Side-chain edits in a nanobody designed against YdaF

The surface this nanobody covers on YdaF, a putative ribosomal N-acetyltransferase from Vibrionaceae, spans an acidic helix face, strands carrying histidines and arginines, and a proline-rich loop. All structures and outcomes here come from a structural model, so they are plausible predictions that no measurement has confirmed.

Target sequence: METVSLLPLSLSDCPALLDFERRNKTWFEQFIPPRPSGYFNLAGLTDATRELVENQSTETHLMYVIYDGDKIVARANIHTIYDDHVEIGYRVCQEYLGKGIAKRALLALVEVCREQLDVGYVVGKVTSGNQASIKVLENAGFAYQSKALNATLIQGQHHDLLSYQLIL

Starting nanobody: DVQLVESGGGVVQPGGSLRLSCVASGYIYDNFEFGWYRQAPGKEREKVAHITYLRTTEYADSAKGRFTISRDESKNTVYLQMNSLRPEDTAAYYCRATDLEYEATYWGQGTLVTVSS

Predicted complex (target, then binder):
Amino acid sequence: METVSLLPLSLSDCPALLDFERRNKTWFEQFIPPRPSGYFNLAGLTDATRELVENQSTETHLMYVIYDGDKIVARANIHTIYDDHVEIGYRVCQEYLGKGIAKRALLALVEVCREQLDVGYVVGKVTSGNQASIKVLENAGFAYQSKALNATLIQGQHHDLLSYQLIL
Amino acid sequence: DVQLVESGGGVVQPGGSLRLSCVASGYIYDNFEFGWYRQAPGKEREKVAHITYLRTTEYADSAKGRFTISRDESKNTVYLQMNSLRPEDTAAYYCRATDLEYEATYWGQGTLVTVSS
């Protein structure tokens, strides 16, 4: 069940995306800021997703979903595109942890950068306490570059944000 | 826990000017984008202006040449300078923020602009 492909985000994904975000809300909130409550219905999620889909380009951002059957199991994004580098991120549903999806998503995003973008390196950011994500970055060949102290707030606590880099 | 608070709305005569402010609080990341939307009574909310993380600006046709969106990062504030106001600009104006890293969207509560004939 581990055969996955990056599919460009589209508005037709919104019902499956709502299921993904609802099922994993409590899990994701351990690692990311909470979304406004109005996001967790089809109208709110579609509103938030419309601008993301409409503004996709190799100059702004490229966003993807990963399916297993008819369920979305991960989101994977090149969410920020600069002249010389990009920033990437991904979120994997809790049920699929330990199945290699995070690493496969990360490597697939790197290949999109090599094939579709003219950039020199890829940046991944992770909180200092997230050892699982640090290992995924390291195992994919990313190298630690810098730390931003107290750069994010998760569940009322400040966390340092580590930057990892892969030279293309 | 991003919050957006708009201010600067009010009543103005046709041809007048107003400057709206949107103060963002909470953790605002470098890749946040901002926009101004408006909703007149009985109509759908529509985009008026947008500013990207690279400071590129976009405007609805109805706003081009009259409105200017800008951002002051030192104050976490987004502005909408509205000139040559018309009665059809009467609406509630809303600030929107988009967090591209986490695919999240935030809305302010709105500020009312009335252009009276």

Residues are numbered sequentially along each chain, not by an antibody scheme. Each round edits one binder residue in the current lead, the best design so far, beginning with the starting nanobody.

Round 1. Leu54 to Ile, in CDR2, leaves predicted binding about the same. Leucine packs against target Tyr82, whereas isoleucine rests on target Glu59 and Thr60. Binder Tyr53 also loses Tyr82, while binder His50 gains a hydrogen bond to target Asn55. The gains and losses appear to balance, and Leu54 stays.

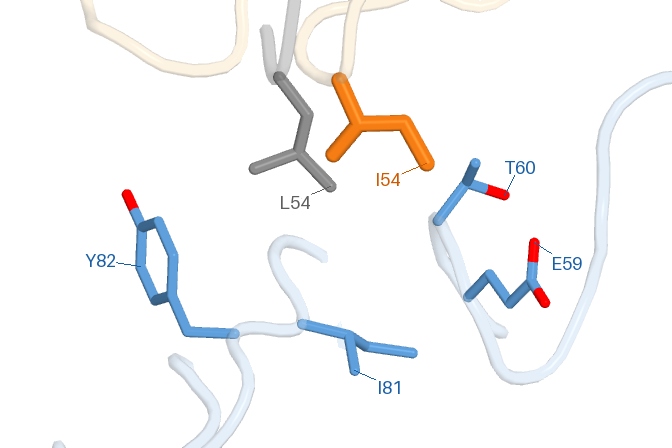
Leu54 to Ile near Glu59, Thr60 and Tyr82, with the old side chain gray, the new one orange and target residues blue. Throughout, dashed lines are the polar contacts of just the one model drawn; only those that persist from model to model count as bonds in the text.

Round 2. Ala104 to Glu, in CDR3, is predicted to destabilize the complex greatly. Alanine only grazes target Arg35, and the variant has no reliable binding pose. An acid might seem to suit a nearby arginine, but there may be too little room for it. Alanine is kept.

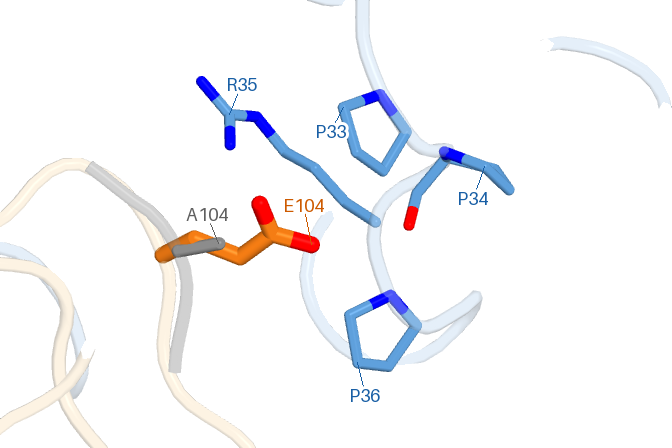
Ala104 to Glu, laid onto the earlier pose beside target Pro33, Pro34, Arg35 and Pro36.

Round 3. With Glu101 to Met, in CDR3, the nanobody is predicted to bind more tightly. Glutamate packs on target His79 without a salt bridge. Methionine keeps that contact and reaches target Leu161, although binder Glu103 loses its packing on target Met63. A flexible nonpolar chain probably suits this patch better than a charge that must shed water. This variant becomes the current lead.

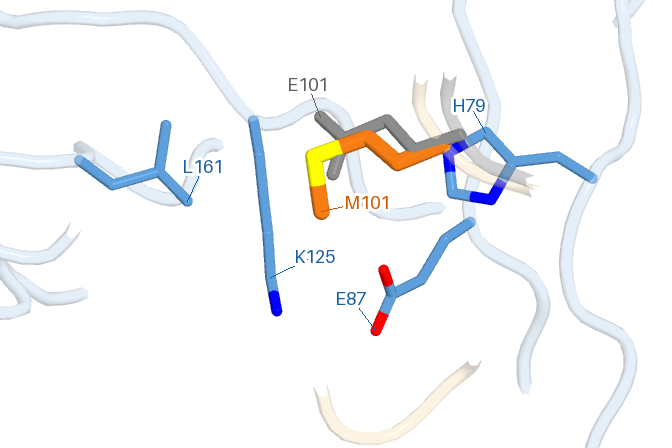
Glu101 to Met, with target His79, Glu87, Lys125 and Leu161.

Round 4. Tyr29 to Arg, in CDR1, makes little difference to predicted binding. The tyrosine's hydrogen bond to target Thr152 gives way to glancing contact with Ala151 and Thr152, and binder Glu103 regains target Met63. The bond seems dispensable, but the edit is not adopted.

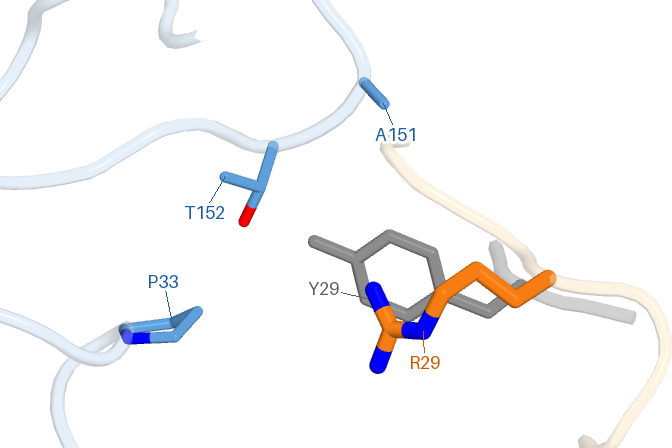
Tyr29 to Arg, with target Pro33, Ala151 and Thr152.

Round 5. Arg96 to His, in CDR3, is predicted to make the nanobody bind far more weakly. Arginine forms salt bridges with target Asp47 and Glu51, hydrogen-bonds to the Asp47 backbone and packs on Glu51. Histidine, shorter and mostly neutral, holds no lasting contact, and the nanobody takes a different pose. A long, positive side chain appears to anchor it on the acidic helix, and Arg96 stays.

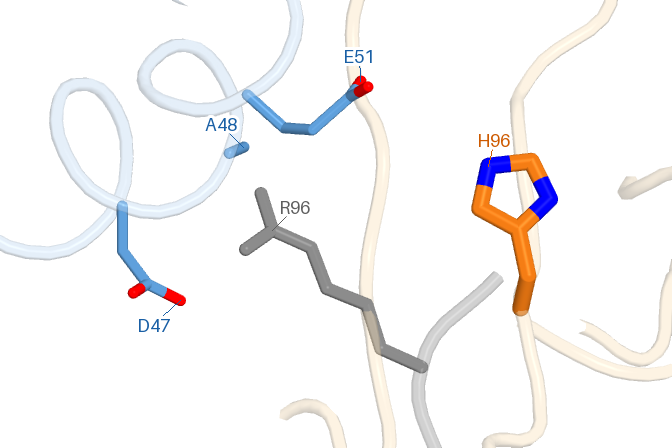
Arg96 to His, with target Asp47, Ala48 and Glu51.

Round 6. Tyr27 to Gln, in CDR1, has no clear effect on the predicted stability of the complex. Tyrosine lies across target Ala151, Thr152, Leu153 and His158, and hydrogen-bonds to His158. Glutamine still packs on Thr152 and Leu153 and bonds to the Thr152 backbone, which may offset its smaller footprint. The current lead is unchanged.

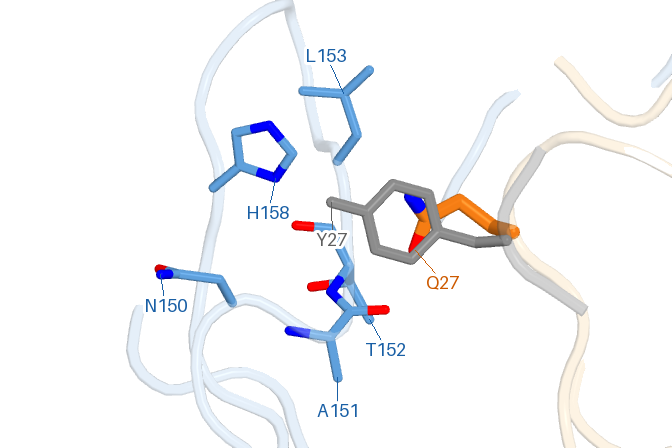
Tyr27 to Gln, with target Ala151, Thr152, Leu153 and His158.

Round 7. After Leu54 to Met, the nanobody is predicted to bind about as tightly as before. Methionine packs on target Tyr82 as leucine does, consistent with their similar size and nonpolar character. Leucine is retained.

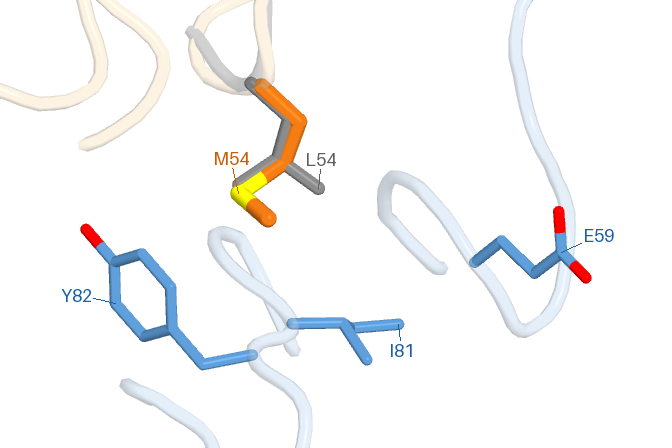
Leu54 to Met, with target Glu59, Ile81 and Tyr82.

Round 8. Tyr53 to Glu, in CDR2, is predicted to destabilize the complex. Tyrosine hydrogen-bonds to the backbone of target Thr60 and Ile81 and packs on Thr60, Thr80 and Tyr82. Glutamate keeps only the Thr80 packing, and binder Asn31 loses its hold on Thr80. The ring probably both fills this site and positions its hydroxyl for the backbone, so the edit is dropped.

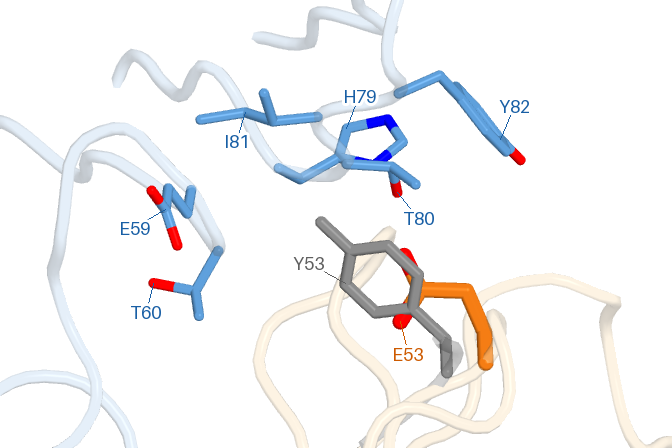
Tyr53 to Glu, with target Thr60, Thr80, Ile81 and Tyr82.

Round 9. The variant carrying Tyr102 to Met, in CDR3, is predicted to bind much more weakly. Tyrosine packs on target Ile32 and Pro33 while its backbone hydrogen-bonds to target Arg35. With methionine, no dependable pose emerges. Aromatic rings pack well against proline, and this one may also hold CDR3 in place. Tyr102 remains.

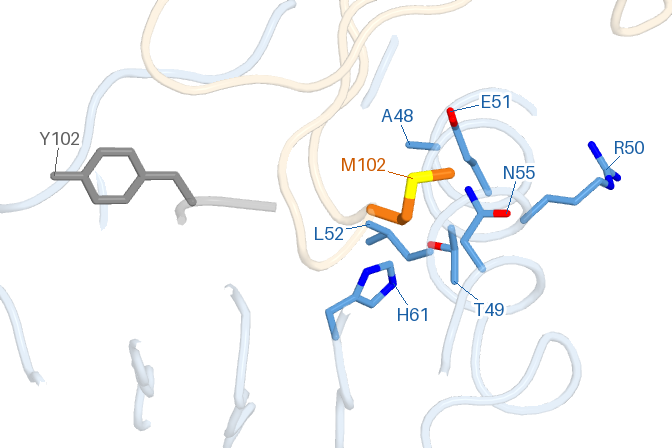
Tyr102 to Met, laid onto the earlier pose, with target Ala48, Glu51, Leu52, Asn55 and His61 drawn.

Round 10. His50 to Gln, in CDR2, neither stabilizes nor destabilizes the predicted complex appreciably. A hydrogen bond to target Glu51 is exchanged for one to Asn55 on the same helix, and binder Glu103 loses its salt bridge to target Arg35. Either polar side chain seems to serve, and histidine stays.

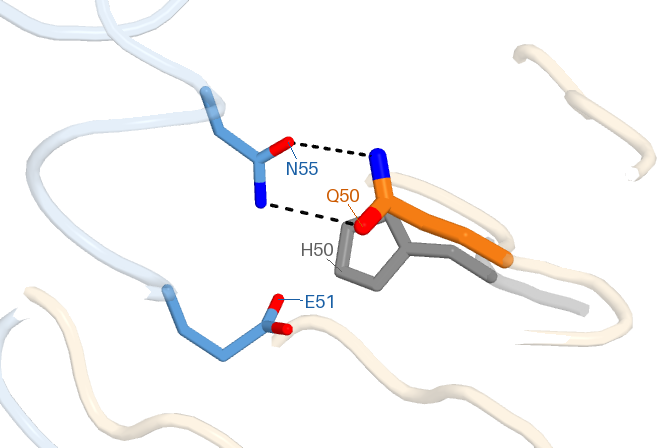
His50 to Gln, with target Glu51 and Asn55.

Round 11. Arg96 to Tyr is predicted to destabilize the complex severely. The salt bridges to target Asp47 and Glu51 vanish, tyrosine finds no stable partner, and the pose changes. Together with round 5, this suggests that bulk and hydrogen-bonding ability cannot replace arginine's charge and reach. The edit is discarded.

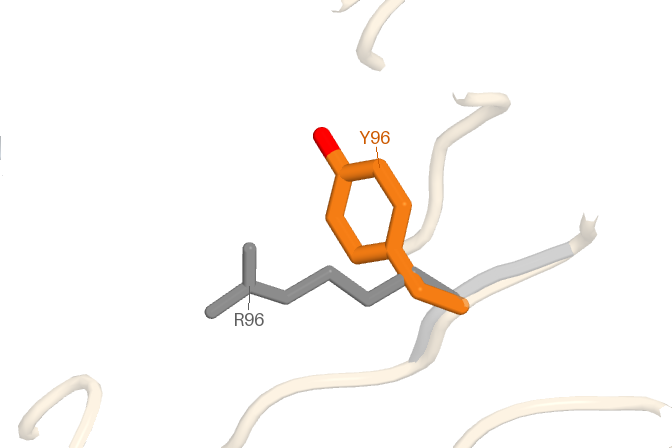
Arg96 to Tyr, with the old binder laid onto the new pose and no target residue close enough to draw.

Round 12. Arg55 to Gly, in CDR2, leaves predicted affinity essentially level. Neither residue makes lasting contact with the target, which probably explains why removing the whole side chain matters so little. The current lead keeps arginine.

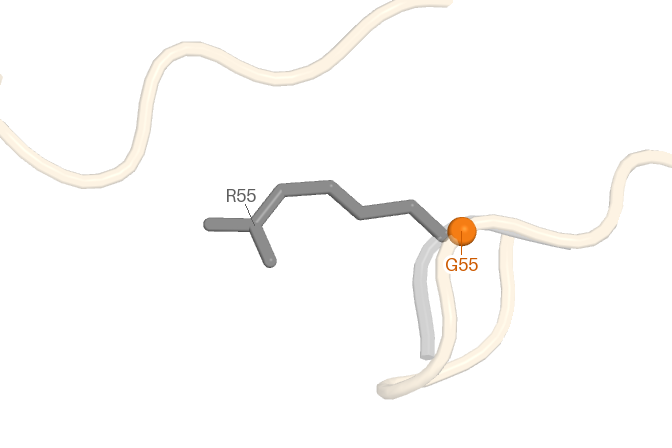
Arg55 to Gly, with no target residue close enough to draw.

Round 13. With Tyr106 to Phe, in CDR3, predicted binding holds steady. Both rings pack on target Pro36, and binder Glu103 regains contact with target Met63. The hydroxyl appears to add little, and the edit is not carried forward.

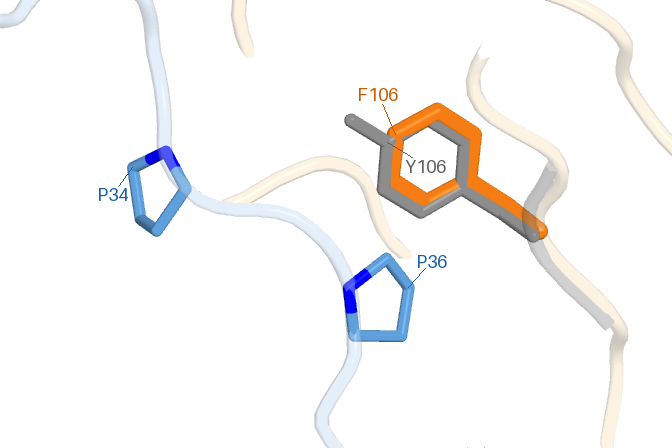
Tyr106 to Phe, with target Pro34 and Pro36.

Round 14. Glu33 to Met, in CDR1, is predicted to stabilize the complex. Glutamate sits close to the like charge of target Glu51, whereas methionine packs on target Asn55 and His61. Binder His50 gains packing on Asn55, binder Thr98 gains packing on Glu51, and binder Tyr102 bonds to target Thr152. Relief of the repulsion and the added packing probably outweigh the loss of Met101's contact with target Leu161 and Glu103's salt bridge to target Arg35. This variant, which retains Met101, becomes the current lead.

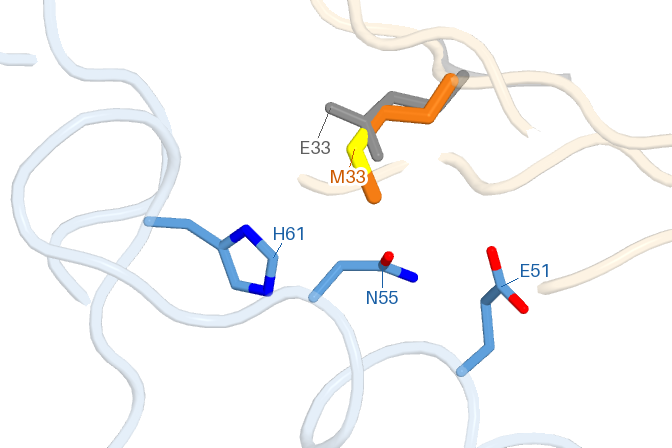
Glu33 to Met, with target Glu51, Asn55 and His61.

Round 15. Tyr106 to Arg is predicted to leave the nanobody binding far more weakly. The ring that rests on target Pro36 is gone, and the variant settles into no reliable pose. Since phenylalanine is tolerated, the likely causes are lost aromatic packing or a positive charge near target Arg35. Tyrosine stays.

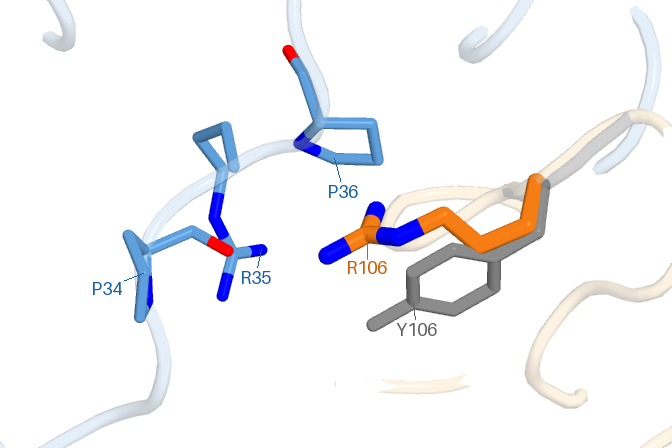
Tyr106 to Arg, laid onto the earlier pose beside target Pro34, Arg35 and Pro36.

Round 16. For Leu54 to Phe, the prediction is a strongly destabilized complex. Phenylalanine packs on target Ile81 instead of Tyr82. Binder Tyr53 loses Tyr82, His50 loses its packing on target Asn55 and Tyr102 its bond to target Thr152, while Glu103 regains its salt bridge to target Arg35. Isoleucine also gives up Tyr82 without a predicted penalty, so the contacts do not fully explain this result; the larger, rigid ring may simply fit poorly. Leucine is kept.

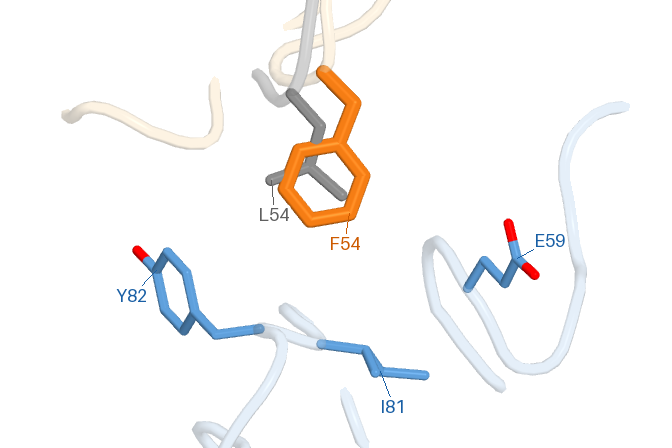
Leu54 to Phe, with target Glu59, Ile81 and Tyr82.

The best design overall is the lead from round 14, carrying Glu33 to Met and Glu101 to Met. It is predicted to bind more tightly than the starting nanobody, and its interface is modelled with confidence.

Final nanobody: DVQLVESGGGVVQPGGSLRLSCVASGYIYDNFMFGWYRQAPGKEREKVAHITYLRTTEYADSAKGRFTISRDESKNTVYLQMNSLRPEDTAAYYCRATDLMYEATYWGQGTLVTVSS

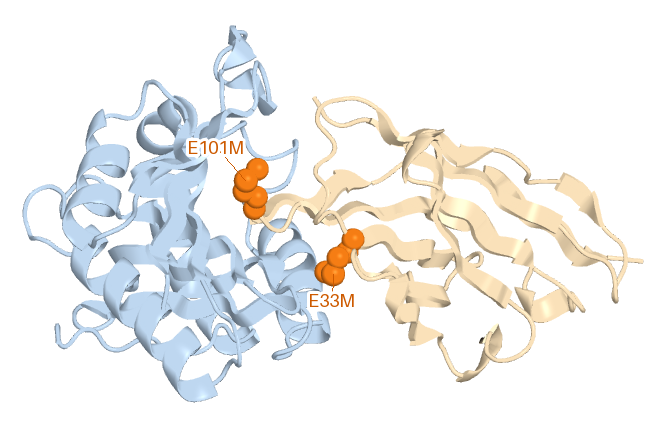
The final complex, with the target pale blue, the binder pale orange and the side chains that differ from the start as orange spheres.

Against this surface, the predictions favor arginine at binder position 96 to pair with target Asp47 and Glu51. They favor aromatic rings along the proline-rich loop, with tyrosine at 102 and tyrosine or phenylalanine at 106, as well as tyrosine at 53 between target Thr60 and Tyr82. Methionine is preferred to glutamate at binder 33, beside the acidic helix, and at 101, against target His79. Binder Glu103 pairs with target Arg75 and Arg91, although no edit tests its importance. Binder positions 27, 29, 50 and 55 tolerate the substitutions tried, and 54 accepts leucine, isoleucine or methionine. The predictions argue against replacing Arg96 with histidine or tyrosine, swapping the rings at 53, 102 or 106 for flexible chains, putting glutamate in place of the small Ala104, and placing phenylalanine at 54.